# Substitutions in a nanobody against a plasmid stabilization protein

The target is a plasmid stabilization protein from unclassified Ignavibacteria.

Target sequence: MKITILQPAQLEIIEAFEYYEYSTKGLGFQFLNEIDHSINLIKNFSDLWTKLNPKSKIRKCVVKKFPYCIYYSSGTHILTIIAVAHFHREPMYWKERIS

Starting nanobody, numbered sequentially along the chain: QVQLVETGGGLVQPGGSLRLSCTASGFFIRLYDSRWVRQAPGKGLEWLSGIRAFGDTGTYADSVKGRFTISRDNAKNTLYLQMNSLQPDDTAVYFCAALLFELFRDEENDEENEYWGQGTQVTVSS

Computed backbone of the complex, before any changes:
Amino acid sequence: MKITILQPAQLEIIEAFEYYEYSTKGLGFQFLNEIDHSINLIKNFSDLWTKLNPKSKIRKCVVKKFPYCIYYSSGTHILTIIAVAHFHREPMYWKERIS
Amino acid sequence: QVQLVETGGGLVQPGGSLRLSCTASGFFIRLYDSRWVRQAPGKGLEWLSGIRAFGDTGTYADSVKGRFTISRDNAKNTLYLQMNSLQPDDTAVYFCAALLFELFRDEENDEENEYWGQGTQVTVSS
Repeated sequence: MKITILQPAQLEIIEAFEYYEYSTKGLGFQFLNEIDHSINLIKNFSDLWTKLNPKSKIRKCVVKKFPYCIYYSSGTHILTIIAVAHFHREPMYWKERIS
Repeated sequence: QVQLVETGGGLVQPGGSLRLSCTASGFFIRLYDSRWVRQAPGKGLEWLSGIRAFGDTGTYADSVKGRFTISRDNAKNTLYLQMNSLQPDDTAVYFCAALLFELFRDEENDEENEYWGQGTQVTVSS
């Protein structure tokens, strides 16, 4: 399964890393480890996570230990990470990334 | 699309210095393990230096340690190699390469997670 992280989602990962690592040395790397764990779960069990609505192909995975969700979609042989969003972001703020 | 572009190569006298740049497009270099590699005429690829994704510390091959310095400017999405005390045997084509951080790589398609520039020529000659 190929993993593609959209550029805006890459930036969100970088910004979260910088925030946590600046706060406490090593915490940014703990965040990266939980992102990796979530991506591995998504790779192996892509249909287990809740769809945003019954007609959407977009799913949400809650990241352990950090107040973040991963929004993703699965295609043929490709997993697309659309957003890595703090819980307090506005719903669907990332919708323009997939048009 | 996805691209790495090396610049800064050229002709320099022995003992001189050059600074190579490698600018990434289509991805954020902060997410990638970055490295410099060279190929001297008639020889294979030689790894020179690397800097880990999210890391700030460079590592170096013994052949260049103390003379070369790798750095990364995340805001400019650019990797640098400062080369000092250049000698004729440093003459080579210099490439930058980027590999997606190991925690995110797809083990089935590792070559799709790695990008290379086209190289820049460095010639050290009197």

All structures and effects on binding described here come from computational predictions, not measurements.

## 1. R30S and E108D

In the binder's CDR1, Arg30 lies against target Ile14 and forms a salt bridge with Glu18. In CDR3, Glu108 hydrogen-bonds to the backbone of target Met1. With serine and aspartate in their places, computed binding goes down, and the starting design remains the parent.

No reliable binding arrangement emerges. Serine cannot keep the salt bridge and aspartate has a shorter reach, so either could be responsible.

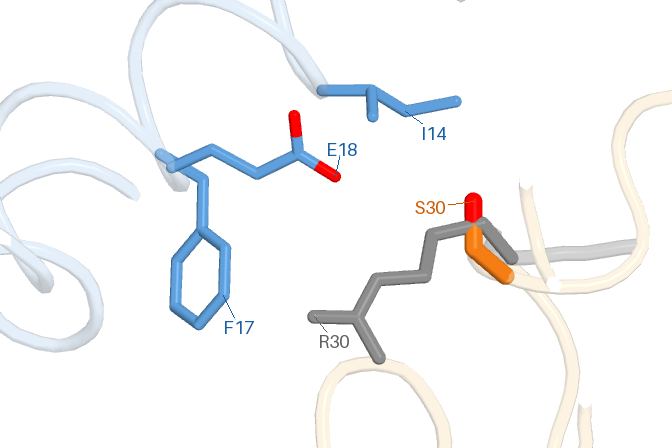
R30S near target Ile14, Phe17 and Glu18, with the old side chain gray, the new one orange and target residues blue. These views use one predicted model apiece and draw its polar contacts as dashes; the text counts only contacts that most of the models share.

## 2. F27P and L103F

Binder Phe27 grazes target Gln7 and Gln10, while binder Leu103 rests on target Asn33 and Asp36. This candidate is a far poorer predicted binder and is set aside.

Its placement on the target is uncertain. Proline may distort CDR1, or the larger ring at 103 may fit badly.

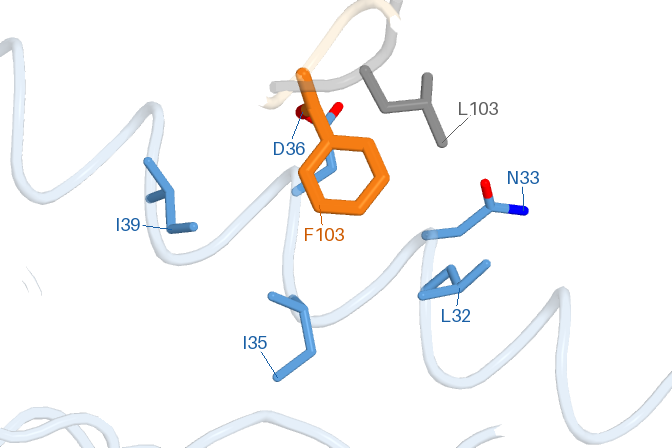
L103F beside target Leu32, Asn33, Ile35, Asp36 and Ile39.

## 3. S34M and L103P

Binder Ser34 has no consistent contact with the target, whereas Leu103 meets target Asn33 and Asp36. The modelled interface improves, and this candidate becomes the parent.

Met34 also lacks a steady contact, and Pro103 sits against target Asp36. Nearby, binder Phe101 gains target Leu32, and binder Phe104 gains target Ile13. Proline restricts the backbone and may help CDR3 present these rings to hydrophobic helix residues, although methionine could contribute from within the nanobody.

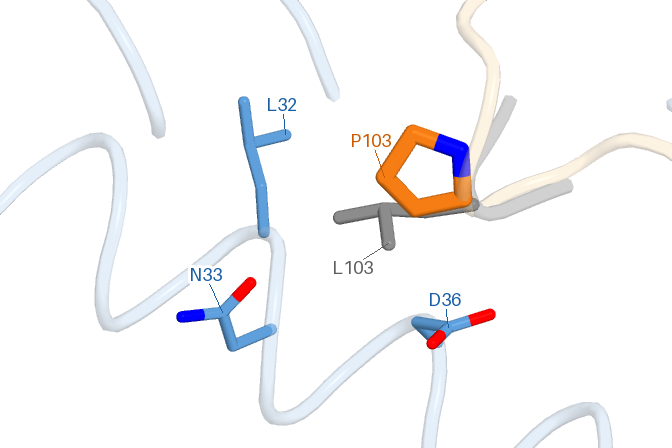
L103P with target Leu32, Asn33 and Asp36.

## 4. F27Y and F104S

Binder Phe27 only brushes target Gln7 and Gln10, but binder Phe104 nestles against target Ile13, Ile35, Asp36 and Ile39. Predicted binding is much weaker, so the parent stays.

The candidate cannot be positioned with confidence. Serine is too small and polar to cover an isoleucine-rich patch, making it a likelier cause than the added hydroxyl at 27.

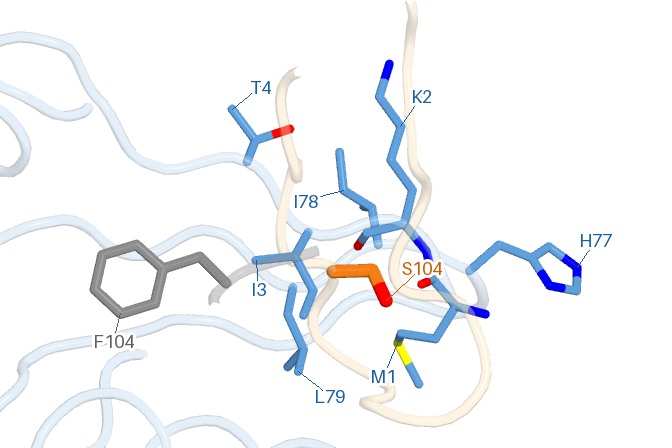
F104S overlaid on the parent's pose, with target Met1, Lys2, Ile3, Thr4, His77, Ile78 and Leu79.

## 5. L31Q and N109W

The parent's Leu31 leans on target Gln10, and its Asn109 skims target Met1 and Lys2. Together these substitutions are expected to hurt greatly, and neither is kept.

There is no dependable pose to inspect. Glutamine may be too polar for a site beside the target's helix, or the bulky tryptophan may disturb CDR3.

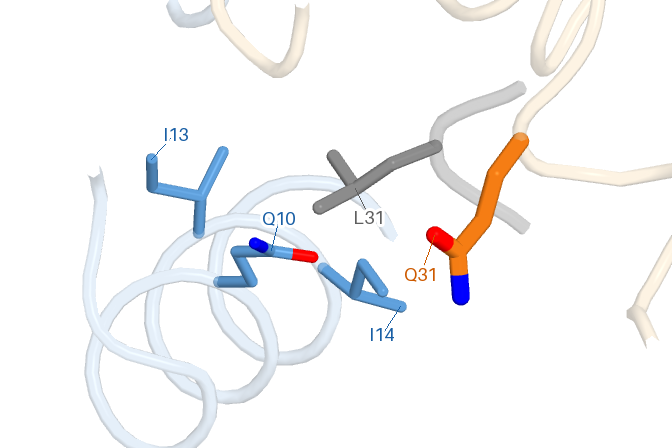
L31Q near target Gln10, Ile13 and Ile14.

## 6. F54L and P103F

Phe54, in the binder's CDR2, occupies a hydrophobic patch of target Ile14, Phe17, Phe29 and Leu32. Binder Pro103 contacts target Asp36. The modelled interface deteriorates, and the parent is retained.

The nanobody shifts. Leu54 keeps only target Phe17 and Phe29, while Phe103 reaches target Ile13, Leu32, Ile35 and Asp36. Binder Arg30 and Leu31 find new partners, but Phe28 loses its backbone hydrogen bond to target Gln10. The gains seemingly fail to repay the lost contacts.

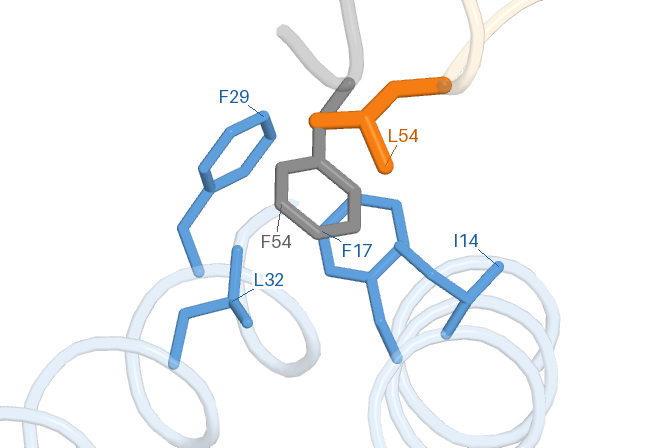
F54L among target Ile14, Phe17, Phe29 and Leu32.

## 7. F101L and F104Y

Binder Phe101 touches target Leu32, and binder Phe104 covers target Ile13, Ile35, Asp36 and Ile39. Computed binding is essentially unchanged, and the parent stays.

In a shifted pose, Leu101 meets target Asp36 and Tyr104 meets target His37. Binder Leu31 and Leu100 pick up target Ile13 and Ile3, respectively. This new hydrophobic packing may offset what the phenylalanines provided.

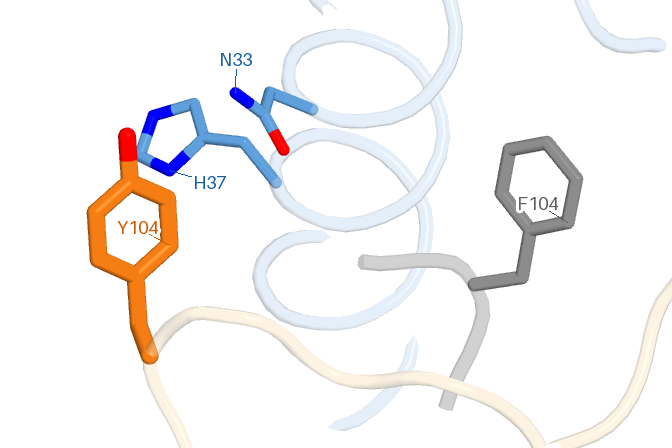
F104Y with target Asn33 and His37, the parent overlaid on the new pose.

## 8. L31T and Y32T

Both binder residues face target Gln10, Leu31 closely and Tyr32 marginally. With threonine at both positions, computed binding goes down sharply, and the candidate is dropped.

The prediction settles on no trustworthy arrangement. As in candidate 5, a polar replacement for Leu31 accompanies a large loss, suggesting a need for hydrophobic bulk, though neither candidate isolates that position.

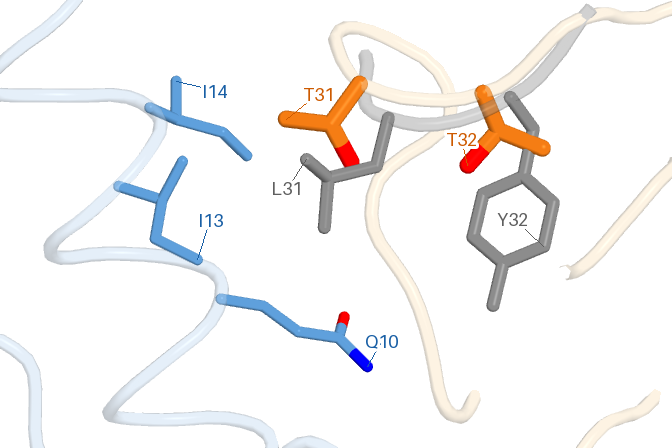
L31T and Y32T overlaid on the parent's pose, near target Gln10, Ile13 and Ile14.

## 9. G26Y and F28L

Binder Gly26 lies just within reach of target Gln7. Binder Phe28 rests along target Gln7, Leu11 and Ile14, with a backbone hydrogen bond to Gln10. The result is a poorer predicted binder, which is not carried forward.

Tyr26 remains peripheral, while Leu28 preserves the old contacts and also presses against target Gln10. The contacts therefore do not explain the decline.

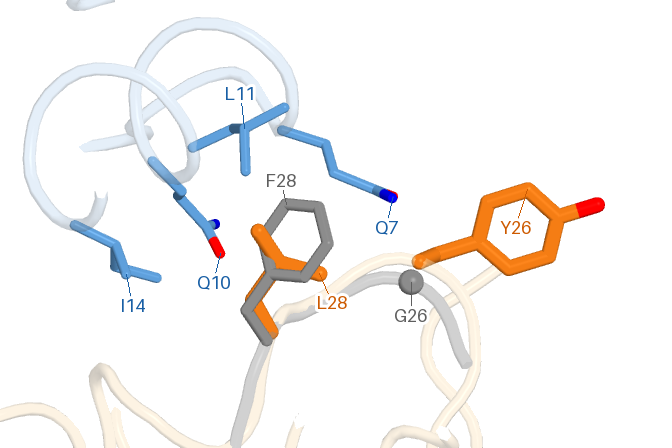
F28L and G26Y beside target Gln7, Gln10, Leu11 and Ile14.

## 10. G26Q and P103R

The parent's Gly26 grazes target Gln7, and its Pro103 sits on target Asp36. Predicted binding is weaker with this pair, leaving the parent in place.

Gln26 adds no real contact. Arg103 stays against target Asp36 and hydrogen-bonds to Asn33, and binder Glu112 gains a salt bridge with target Lys2. Since these gains cannot account for a loss, the cost may lie in giving up the distinctive backbone preferences of glycine or proline.

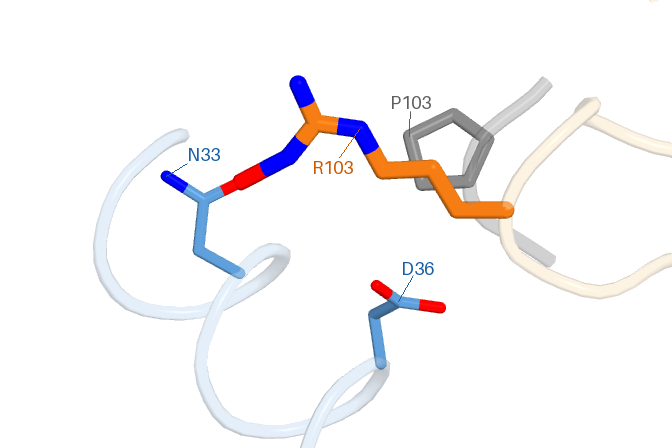
P103R with target Asn33 and Asp36.

## 11. F28L and N109M

Binder Phe28 lines target Gln7, Leu11 and Ile14 and has a backbone hydrogen bond to Gln10. Binder Asn109 brushes target Met1 and Lys2. The modelled interface holds about level, and the parent is kept.

Leu28 again maintains the packing and hydrogen bond, Met109 only skims target Lys2, and binder Phe104 gains target Ile5. Leucine thus seems adequate at 28, which points to G26Y as the likelier problem in candidate 9.

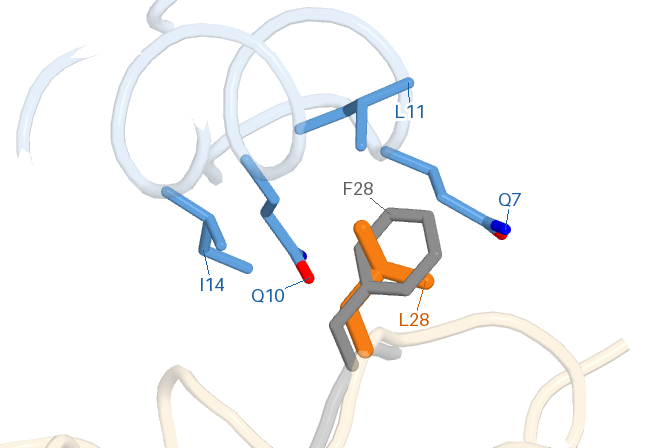
F28L against target Gln7, Gln10, Leu11 and Ile14.

## 12. G26S and R30Y

Binder Gly26 scarcely meets target Gln7, while binder Arg30 lies over target Ile14 and pairs with Glu18. These substitutions are expected to hurt and are not adopted.

Ser26 stays marginal. Tyr30 spreads across target Ile14, Phe17 and Glu18 but cannot form the salt bridge. Read alongside candidate 1, this suggests that the positive charge matters, although losing Gly26 is another possible cause.

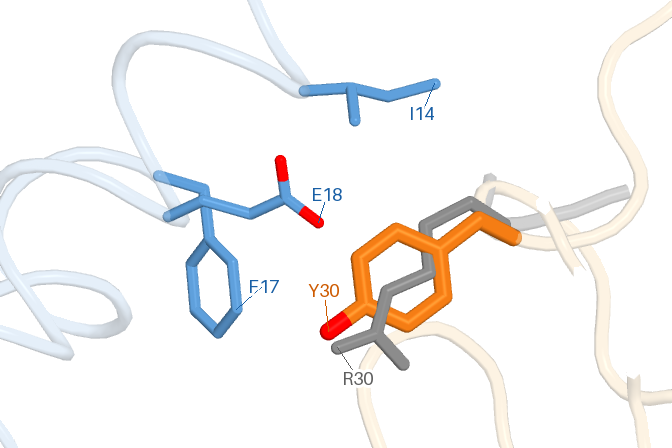
R30Y with target Ile14, Phe17 and Glu18.

## 13. G26Q and E108R

In this parent, Gly26 and Glu108 make only glancing contact with target Gln7 and Met1, respectively. The modelled interface deteriorates severely, so the parent stands.

Both new residues remain at the fringe, and binder Phe28 loses target Leu11, which hardly explains so large a drop. CDR1 may be strained without glycine, and Arg108 may be repelled by the target's positively charged amino terminus and Lys2.

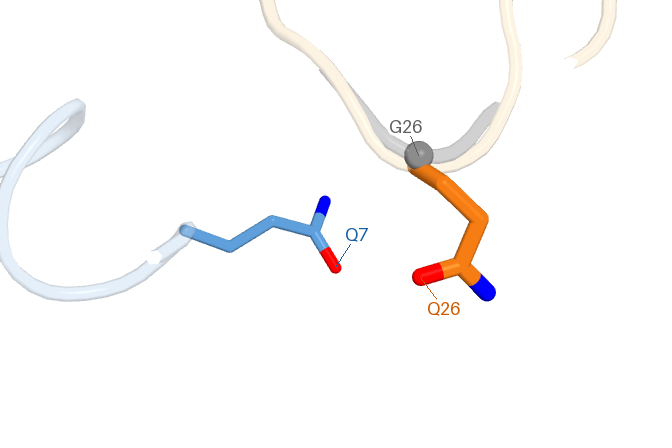
G26Q beside target Gln7.

## 14. E107L and E111D

Neither Glu107 nor Glu111, both in the binder's CDR3, has a lasting contact with the target. Computed binding goes up, and this candidate becomes the parent.

The new residues make no steady contact either, but the pose shifts. Binder Leu31, Leu100 and Phe101 gain target Ile13, Ile5 and Ile35, respectively, while binder Phe104 leaves target Ile13, Ile35 and Asp36. The effect appears indirect, perhaps through a change in the shape or charge of this acidic loop, and cannot be assigned to either substitution alone.

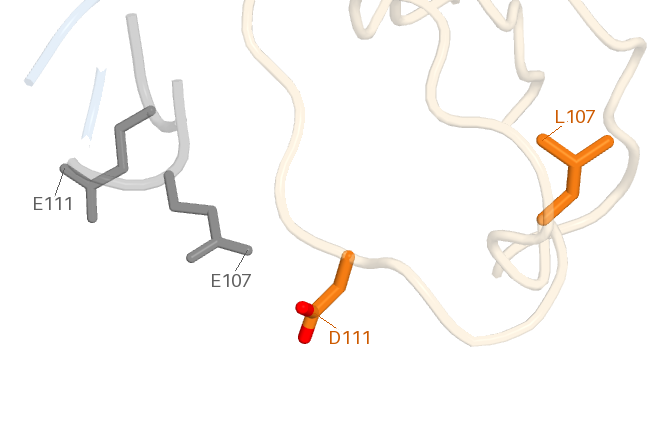
E107L and E111D, the earlier binder overlaid on the new pose, with no target residue close enough to draw.

## 15. F54D and F101V

Binder Phe54 sits among target Ile14, Phe17, Phe29 and Leu32, and binder Phe101 now spans target Leu32, Ile35 and Asp36. Predicted binding is far weaker, and the parent is unchanged.

No convincing bound pose is found. Burying aspartate's charge in a hydrophobic patch would be costly, and valine probably covers less of the helix than a ring does.

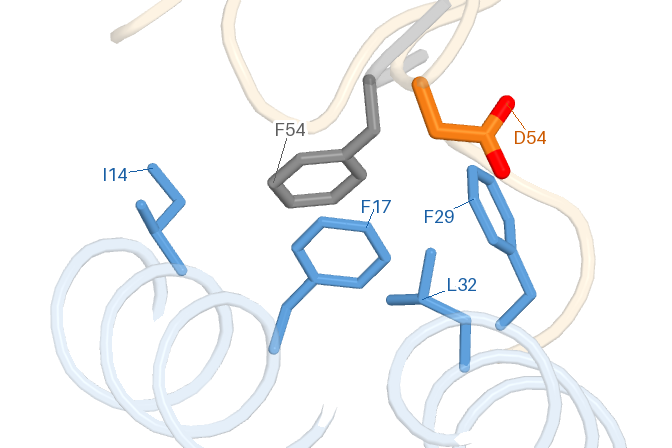
F54D overlaid on the parent's pose, among target Ile14, Phe17, Phe29 and Leu32.

## 16. A53L and F104L

Binder Ala53 lightly touches target Phe29, and binder Phe104 now rests on target Asn33. This candidate is a much poorer predicted binder and is discarded.

Its contacts cannot be assigned reliably. Leu53 might crowd neighbouring Phe54 out of its patch, or the ring at 104 may support the shape of CDR3.

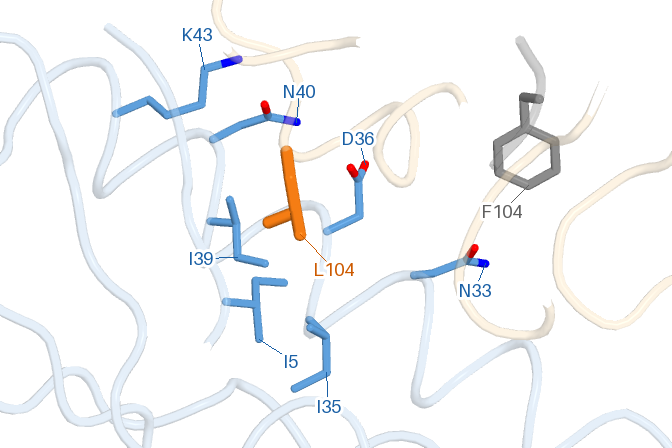
F104L overlaid on the parent's pose, with target Ile5, Asn33, Ile35, Asp36, Ile39, Asn40 and Lys43.

## What the target wants from a binder

The best design is candidate 14, which carries S34M, L103P, E107L and E111D. It is a far better predicted binder than the start, although its modelled interface is only moderately confident.

Final sequence: QVQLVETGGGLVQPGGSLRLSCTASGFFIRLYDMRWVRQAPGKGLEWLSGIRAFGDTGTYADSVKGRFTISRDNAKNTLYLQMNSLQPDDTAVYFCAALLFEPFRDLENDDENEYWGQGTQVTVSS

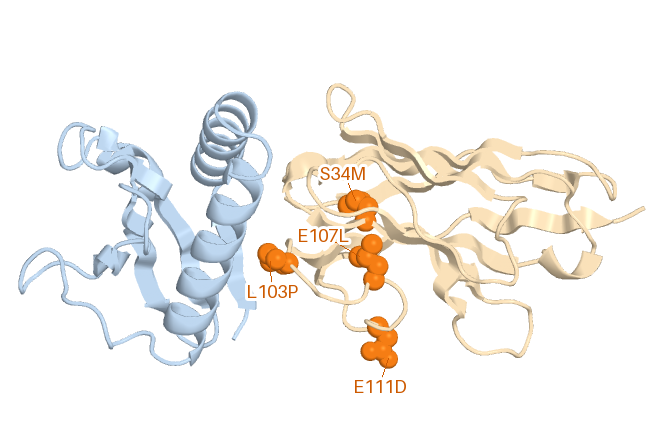
The whole final complex, with the target pale blue, the binder pale orange and side chains that differ from the start as orange spheres.

The predictions favor hydrophobic coverage of the target's helices. In CDR1, that means phenylalanine or leucine at 28 against target Leu11 and Ile14, leucine at 31 against target Gln10 and Ile13, and arginine at 30 to pair with target Glu18. In CDR2, they favor phenylalanine at 54, in the patch around target Phe17 and Phe29.

In CDR3, the favored design places Leu100 on target Ile5 and Phe101 on target Leu32, Ile35 and Asp36, with proline at 103 and an aromatic ring at 104. Binder Glu102 remains near the like-charged target Asp36, a possible liability that is untested.

Because the substitutions come in pairs, rules for single positions remain inferences. The predictions argue against replacing Gly26, putting polar residues at 31, removing the charge at 30, and shrinking the side chains at 54 or 104. Extra contacts alone do not ensure stronger predicted binding, and residues that never steadily touch the target may still shape the loops that do.